# Antibody substitutions against a Thalassomonas cupredoxin domain-containing protein

The target is a cupredoxin domain-containing protein from Thalassomonas: MKTITALASLGLLLLSGLASAKQVEVSIYKKKFTPQQVVIAPGDTVIWRNKEKRQYHNVWFKQFSKEEPDIFFPGETFEQRFDKEGTYPYECGPHPKMTGTVIVKAG

The starting antibody Fv, numbered sequentially along each chain, is: VH: QVQLVQSGGEVKKPGASVKVSCKASGYTFTNYYISWVRQAPGQGLEWMGWIVPATGLTNYEQKFQGRVTMTTDTSTGTAYMELRSLTSDDTAVYYCARIGRIKVGKLQPLLIDVWGQGTTVTVSS VL: DIQLTQSPDSLAVSLGERATINCKSSQSFVQNKYFGNVLAWYQQKPGQPPKLLIYWASIRASGVPDRFSGSGSGTDFTLTISSLQAEDVAVYYCQQLHNMMYTFGGGTKVDIK

Co-folded model of the target and the binder:
């Protein structure tokens, strides 16, 4: 009687496998993260794109990393995949008043 | 081996435009900026601007704003610089150059690290 | 706008002697934890494109002989060739990166006396 168990397991795997990970872009311009807050699902990726003419930035999740990340320059990107539900506030190290938040929750 | 190979020399009349090409090889083209620098005969180096190949974002030195257009073709790994409304003052060797990064601890200077061979543009009536 | 003034315009030095080239910036350069001292030196031999010698005022680029050294801070910077060789005949340029823009000095021609 393995056929019923296989169909139920296959049906659950197929439903969960239909969702695909997505990428969400946050623009960095005039010392602002836009959108300032993003809501994503586990497995999604956020891409920060530096759209400044001349200003460098970074994305620092101080609550989760004591080491400040590298800066990136105009036209460069930083990306981060998020696998775990939670709230991830961040700031720009060079500009501590530049803040944003990634919220990861099941849809 | 990282190389930047530029198009051949050109002779132009005042009022014309020139478009210089710069073929990159030996590295991932979209990971590095391309800068353009010129040098008039017997003169020093003059920075013109840079382009980010991945996005097309440009920054031009004020002197060239409105007369210069920098573009790239990422499918061929080629950068282009077009200078319009030429005068005899634009006679120079034009260099493309790669802007690299050197990380030392947290510090990341943007350095012009690899230069093309140069393209001579002569503007004469 | 940053201006870089090099001195002297030209310099003749005997083989094996010390060559000293100065570069002055119109504004004080202040190092921070994200940028080092972003002054560089380039060598341009006759008929060739420039070649990076020194970055961050004092760090030799890969393959540069140790007779080349850089020093300085603030507005005053120096390139020194401790013992001039024949292959060092070139024009030397300082260069500064400020606010994502590059500025070159006017150059110093070094010849053998």
């Amino acid at each position: 009687m393995k056929t019923i168990t296989a169909l139920a397991s296959l049906g659950l795997l197929l439903l969960s496998g239909l969702a695909s990970a997505k990428q969400v872009e946050v623009s960095i311009y005039k010392k602002k993260f836009t959108p300032q807050q993003v809501v994503i699902a586990p497995g999604d990726t956020v891409i920060w794109r530096n759209k400044e003419k001349r200003q460098y930035h970074n994305v620092w999740f101080k609550q989760f990393s004591k080491e400040e990340p590298d800066i990136f320059f105009p036209g460069e990107t930083f990306e981060q995949r998020f696998d775990k539900e939670g709230t991830y506030p961040y700031e720009c190290g060079p500009h501590p008043k530049m803040t944003g938040t990634v919220i990861v929750k099941a849809g | 081996q990282v190389q930047l190979v530029q198009s051949g020399g050109e002779v132009k009349k005042p009022g014309a435009s020139v478009k210089v090409s710069c073929k990159a090889s030996g590295y991932t083209f979209t990971n590095y900026y391309i800068s353009w620098v010129r040098q008039a005969p017997g003169q020093g180096l003059e920075w013109m601007g840079w382009i980010v190949p991945a996005t097309g974002l440009t920054n031009y030195e004020q002197k060239f704003q409105g007369r210069v257009t920098m573009t790239t073709d990422t499918s061929t790994g080629t950068a282009y610089m077009e200078l319009r409304s030429l005068t005899s003052d634009d006679t120079a060797v034009y260099y493309c150059a790669r802007i690299g990064r050197i990380k030392v601890g947290k510090l990341q200077p943007l350095l012009i690290d690899v230069w093309g061979q140069g393209t001579t543009v002569t503007v004469s009536s | 706008d940053i201006q870089l003034t090099q001195s002297p315009d030209s310099l003749a030095v005997s083989l094996g002697e010390r060559a000293t080239i100065n570069c002055k910036s119109s504004q004080s350069f202040v190092q921070n934890k994200y940028f080092g001292n972003v002054l560089a030196w380039y060598q341009q031999k006759p008929g060739q494109p420039p070649k990076l010698l020194i970055y961050w005022a004092s760090i030799r680029a890969s393959g540069v002989p140790d007779r080349f050294s850089g020093s300085g801070s603030g507005t005053d910077f120096t390139l020194t060739i401790s013992s001039l060789q024949a292959e060092d005949v070139a024009v030397y340029y300082c260069q500064q990166l400020h606010n994502m823009m590059y500025t070159f000095g006017g150059g110093t021609k070094v010849d053998i006396k």

All structures and binding effects described here are computed, not measured.

## Trial 1: light-chain M100N

Light-chain Met100, in CDR-L3, packs against target Arg54, Phe73 and Pro74. Replacing it with asparagine is predicted to weaken binding. The variant has no reliable modelled pose, but a short, polar side chain probably cannot cover the ring surfaces that methionine reaches. The starting Fv remains the working design.

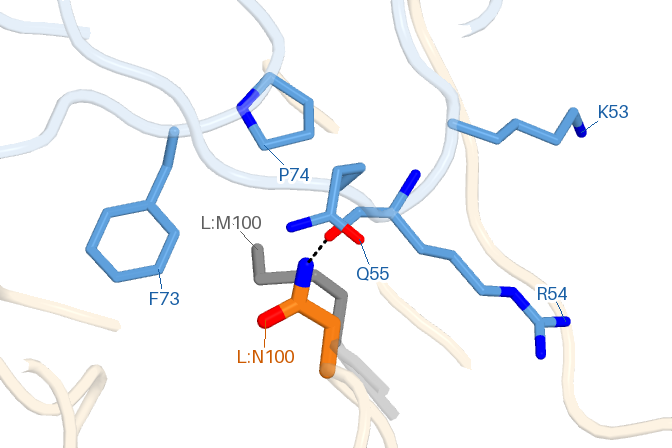
Light-chain M100N near target Arg54, Phe73 and Pro74, with the old side chain gray, the new one orange and target residues blue. The close-ups each come from a single predicted structure, whose polar contacts are dashed; some don't hold up in repeat predictions, and the text doesn't count them.

## Trial 2: heavy-chain R101D

In CDR-H3, heavy-chain Arg101 lies against target Phe73 and forms a salt bridge with target Glu76. Aspartate here brings a predicted loss and is dropped. Its placement is uncertain, though the reversed charge would be expected to turn attraction to Glu76 into repulsion.

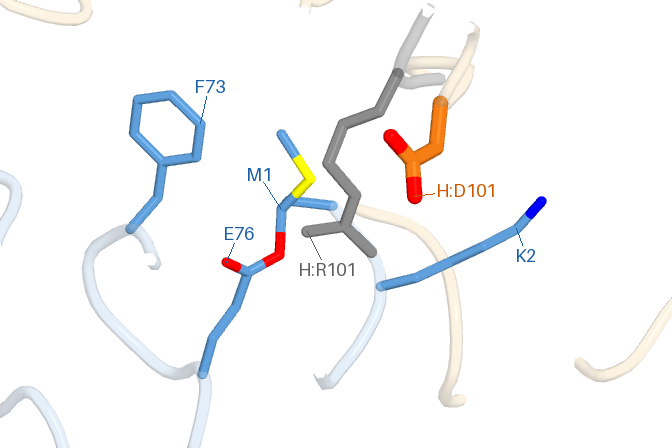
Heavy-chain R101D beside target Phe73 and Glu76.

## Trial 3: heavy-chain Y33R

Heavy-chain Tyr33, in CDR-H1, hydrogen-bonds to the backbone of target Pro74 and rests on target Glu76. Arginine is predicted to be tolerated, with no clear gain. It keeps the hydrogen bond and forms a salt bridge with Glu76, which may simply compensate for the lost aromatic packing. Tyrosine stays.

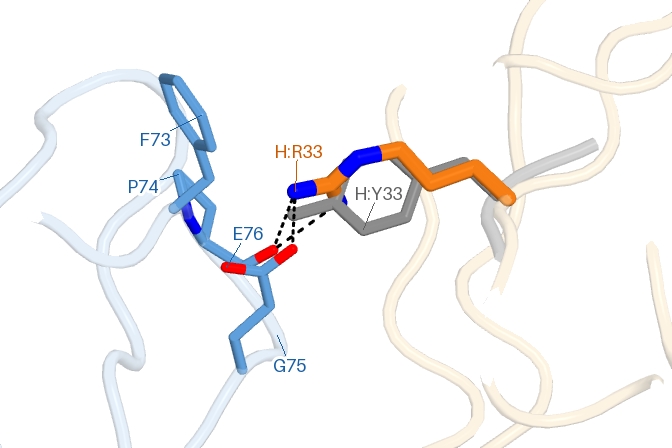
Heavy-chain Y33R with target Pro74 and Glu76.

## Trial 4: heavy-chain Y33M + light-chain Y34K

Heavy-chain Tyr33, the partner of target Pro74 and Glu76, becomes methionine. Light-chain Tyr34, in CDR-L1, becomes lysine; its ring packs against target Tyr56, Glu68, Ile71 and Pro94, and it hydrogen-bonds to Glu68.

The pair is predicted to be damaging, and neither is kept. No dependable pose emerges. Methionine cannot donate the hydrogen bond and lysine lacks a broad ring, but their effects cannot be separated here.

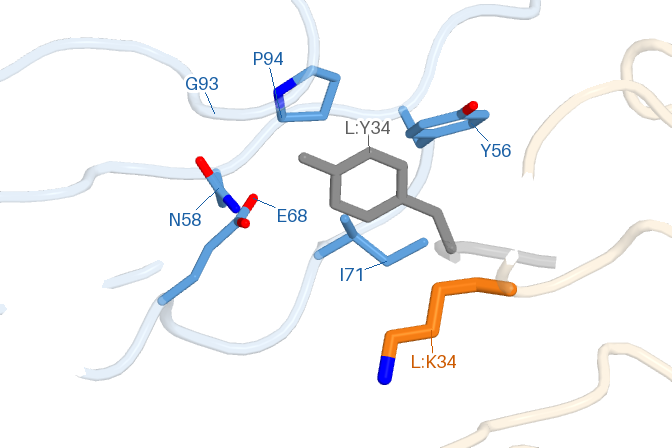
Light-chain Y34K, laid onto the earlier design's pose, among target Tyr56, Glu68, Ile71 and Pro94.

## Trial 5: light-chain Y34L

Light-chain Tyr34 now changes alone, giving up its ring and its hydrogen bond to target Glu68. Leucine is predicted to diminish binding and is discarded. With the pose unresolved, the likely lesson is that hydrophobicity alone cannot replace tyrosine's flat shape and hydroxyl group.

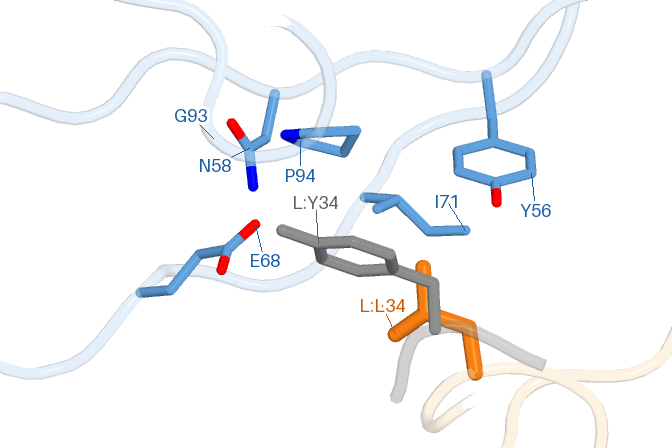
Light-chain Y34L near target Tyr56, Glu68, Ile71 and Pro94.

## Trial 6: heavy-chain R101K

Lysine replaces heavy-chain Arg101, the contact for target Phe73 and Glu76. Predicted binding is essentially unchanged, so arginine stays.

Lysine preserves both the packing and the salt bridge, suggesting that a long, positive side chain is what matters. Elsewhere, heavy-chain Asn59 meets target Lys53 and heavy-chain Gln108 hydrogen-bonds to the backbone of target Ile71, without evident benefit.

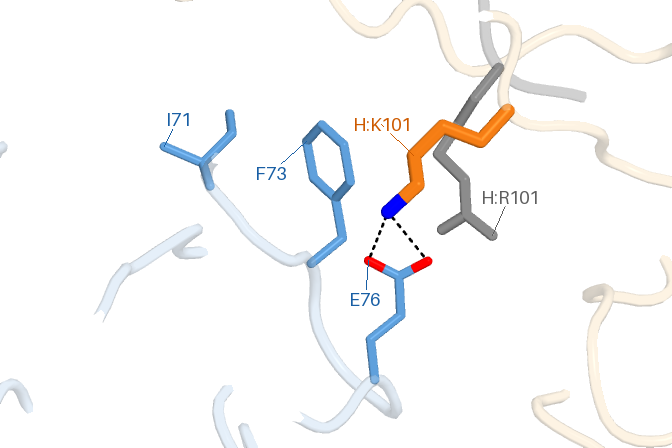
Heavy-chain R101K with target Ile71, Phe73 and Glu76.

## Trial 7: heavy-chain R101E + light-chain F35K

Glutamate replaces heavy-chain Arg101, which pairs with target Glu76. Lysine replaces light-chain Phe35, a CDR-L1 residue lying against target Tyr56 and Phe73. The result is a predicted loss, leaving the working design as it is.

The complex cannot be modelled confidently. Glutamate may repel Glu76, as proposed for aspartate, while lysine would put a charge among aromatic rings. Either or both could be responsible.

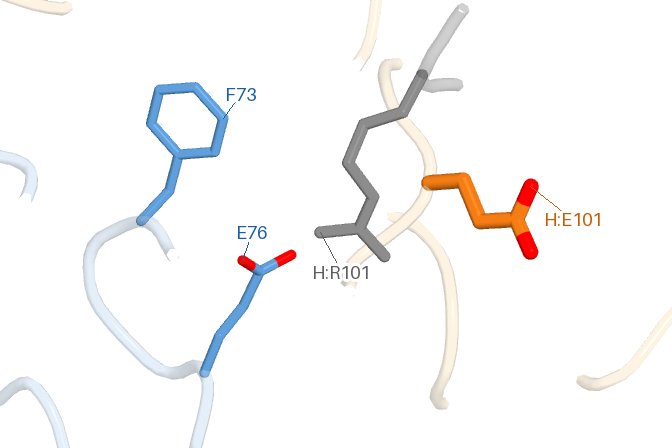
Heavy-chain R101E, laid onto the earlier design's pose, beside target Phe73 and Glu76.

## Trial 8: light-chain Y34E

Glutamate takes the place of light-chain Tyr34, which nestles among target Tyr56, Glu68, Ile71 and Pro94. This is predicted to weaken binding, so tyrosine is retained. There is no trustworthy pose to inspect. Repulsion from Glu68 is plausible, but the loss with neutral leucine suggests that removing tyrosine is costly in itself.

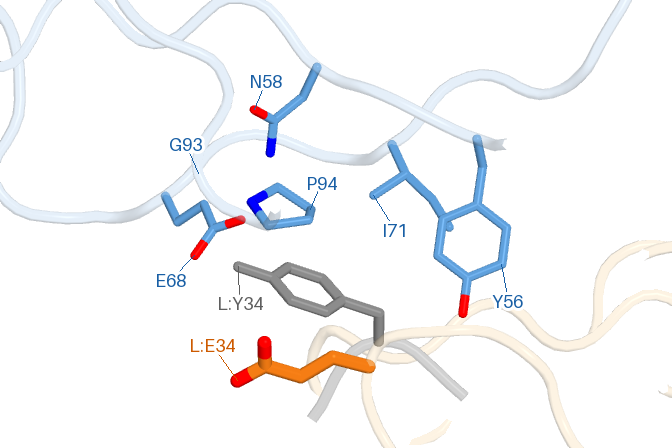
Light-chain Y34E among target Tyr56, Glu68, Ile71 and Pro94.

## Trial 9: heavy-chain L110F + light-chain M100D

Heavy-chain Leu110, in CDR-H3, and light-chain Met100 both touch target Phe73, and the methionine also reaches target Arg54 and Pro74. Changing them to phenylalanine and aspartate, respectively, is predicted to be damaging, and both are set aside.

The binding geometry is unclear. Aspartate, like asparagine earlier, probably sacrifices nonpolar packing, even with Arg54 nearby. The effect of L110F alone remains unknown.

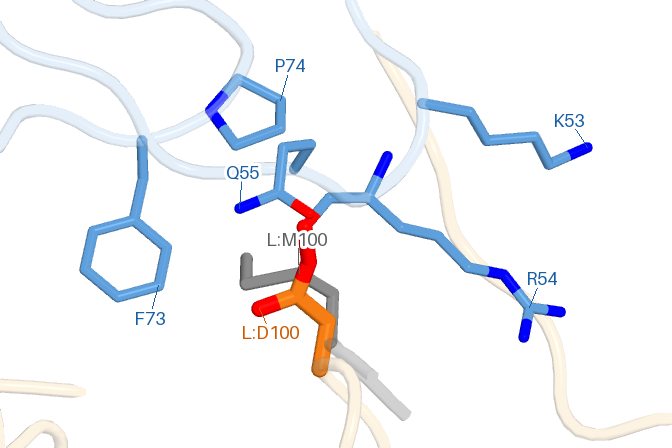
Light-chain M100D near target Arg54, Phe73 and Pro74.

## Trial 10: heavy-chain Q108F

Heavy-chain Gln108, in CDR-H3, rests against target Asp70. Phenylalanine here is predicted to strengthen binding, and Q108F enters the working design.

The new ring packs on target Ile71 and Phe73, nonpolar neighbours that probably suit it better than they suit a polar amide. Light-chain Phe35 also gains contact with Ile71, while heavy-chain Val52 loses contact with target Gly75.

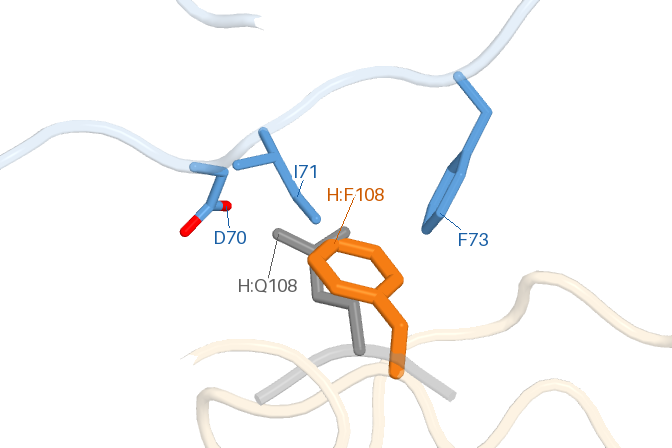
Heavy-chain Q108F with target Asp70, Ile71 and Phe73.

## Trial 11: heavy-chain L57D

In CDR-H2, heavy-chain Leu57 leans on target Pro74. Aspartate is predicted to be tolerated but offers no clear advantage, and it is not carried forward. It touches target Lys53 instead, without a salt bridge, and light-chain Met101 loses contact with target Arg54. The position seems permissive, perhaps because it has alternative neighbours.

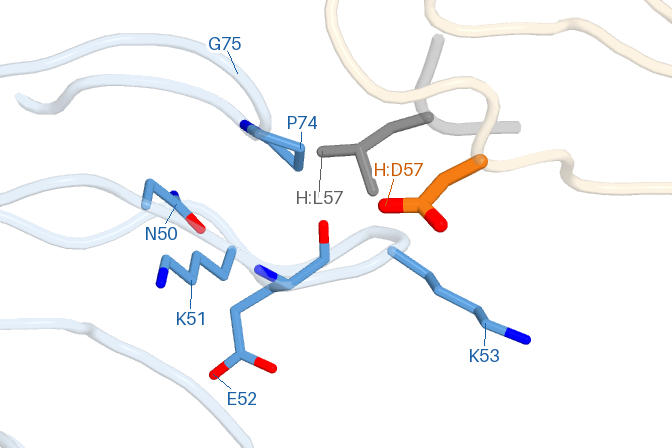
Heavy-chain L57D near target Lys53 and Pro74.

## Trial 12: heavy-chain P109T

Heavy-chain Pro109, in CDR-H3, has no consistent contact with the target. Changing it to threonine gives a predicted gain, and P109T joins Q108F in the working design.

Threonine only grazes target Phe73, too little to explain the result, but the pose shifts. Heavy-chain Thr58 makes a backbone hydrogen bond to target Lys53, heavy-chain Arg101 bonds to the backbone of target Ile71, and heavy-chain Phe108 reaches target Asp70. Packing is lost between heavy-chain Lys103 and Asp70, and between light-chain Phe35 and Ile71. Removing proline's backbone constraint may let the loop settle more favorably.

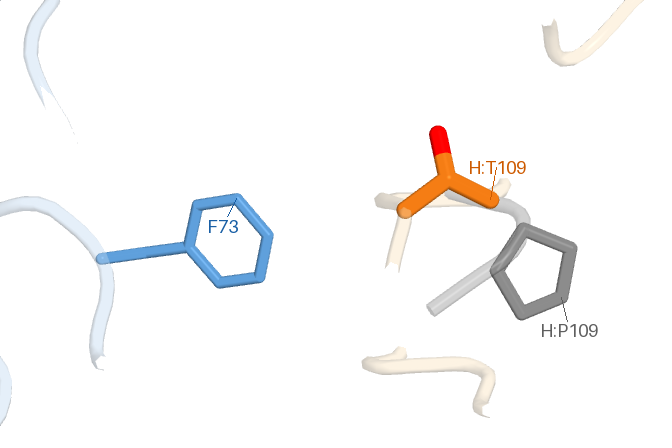
Heavy-chain P109T beside target Phe73.

## Trial 13: light-chain F35L + L97F

Light-chain Phe35, which packs on target Tyr56 and Phe73, becomes leucine. Light-chain Leu97, in CDR-L3 and without a lasting target contact, becomes phenylalanine. Together they are predicted to boost binding, and the working design takes both.

Leu35 keeps both aromatic partners, while Phe97 adds packing against Phe73. Light-chain Asn99 gains contact with target Arg54. Meanwhile, heavy-chain Arg101 stops packing on Phe73, and light-chain Tyr34 loses a hydrogen bond to the backbone of target Gly93. The smaller leucine may make room for the new ring, but neither substitution is tested alone.

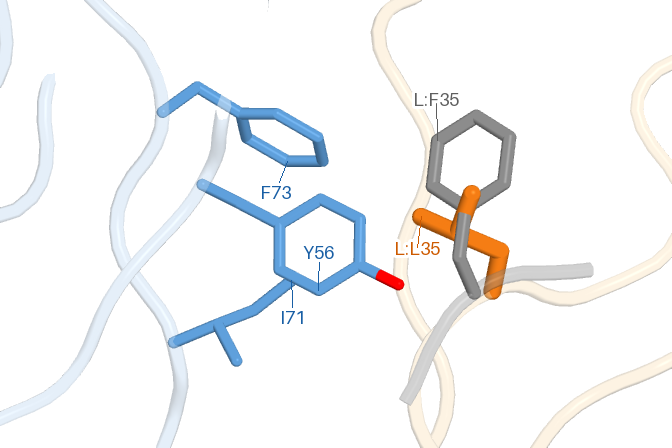
Light-chain F35L with target Tyr56, Ile71 and Phe73.

## Trial 14: heavy-chain Y32F

Heavy-chain Tyr32, in CDR-H1, just brushes target Met1 and Lys2. Phenylalanine is predicted to be neutral and is not adopted. It makes no persistent target contact, suggesting that the hydroxyl and its marginal contacts contribute little.

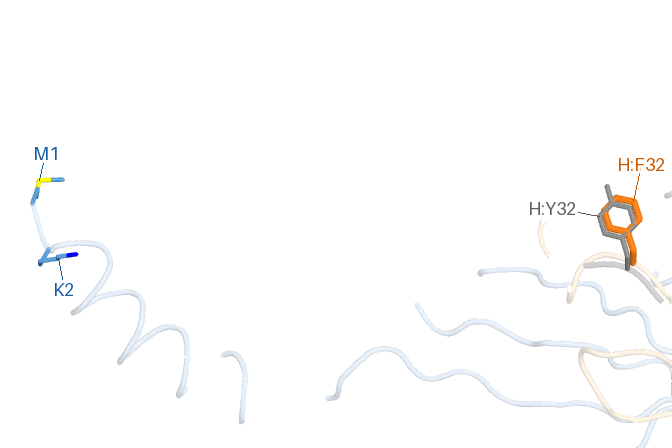
Heavy-chain Y32F near target Met1 and Lys2.

## The resulting design

The best design overall carries heavy-chain Q108F + P109T and light-chain F35L + L97F. It shows a large predicted gain over the start, although confidence in its modelled interface is only moderate.

Its sequence is: VH: QVQLVQSGGEVKKPGASVKVSCKASGYTFTNYYISWVRQAPGQGLEWMGWIVPATGLTNYEQKFQGRVTMTTDTSTGTAYMELRSLTSDDTAVYYCARIGRIKVGKLFTLLIDVWGQGTTVTVSS VL: DIQLTQSPDSLAVSLGERATINCKSSQSFVQNKYLGNVLAWYQQKPGQPPKLLIYWASIRASGVPDRFSGSGSGTDFTLTISSLQAEDVAVYYCQQFHNMMYTFGGGTKVDIK

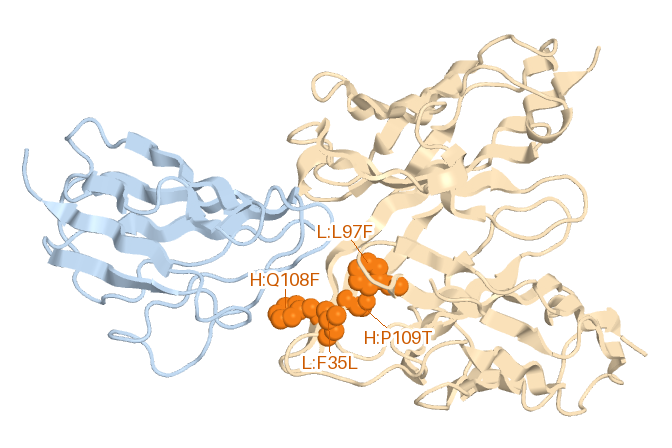
The whole final complex, with the target pale blue, the antibody pale orange and side chains that differ from the start as orange spheres.

## What this target wants from a binder

The predictions favor nonpolar packing around target Phe73. Heavy-chain Phe108 and Leu110 and light-chain Leu35, Phe97 and Met100 all meet this ring. Phenylalanine suits heavy-chain position 108, and threonine is preferred to proline beside it, probably for its effect on loop shape. The support for light-chain Leu35 and Phe97 applies to them as a pair.

The models also favor tyrosine at light-chain position 34, where it combines broad packing with a hydrogen bond to target Glu68. Heavy-chain position 101 calls for a long, positive side chain facing target Glu76, and position 33 accepts tyrosine or arginine as a donor to the backbone of target Pro74. Heavy-chain Lys103 and light-chain Lys33 form salt bridges with target Asp70 and Glu68, respectively, though their importance is untested. Heavy-chain positions 32 and 57 appear more forgiving.

The changes to avoid, on these predictions, are an acidic residue at heavy-chain position 101, a short, polar one at light-chain position 100, and the loss of light-chain Tyr34.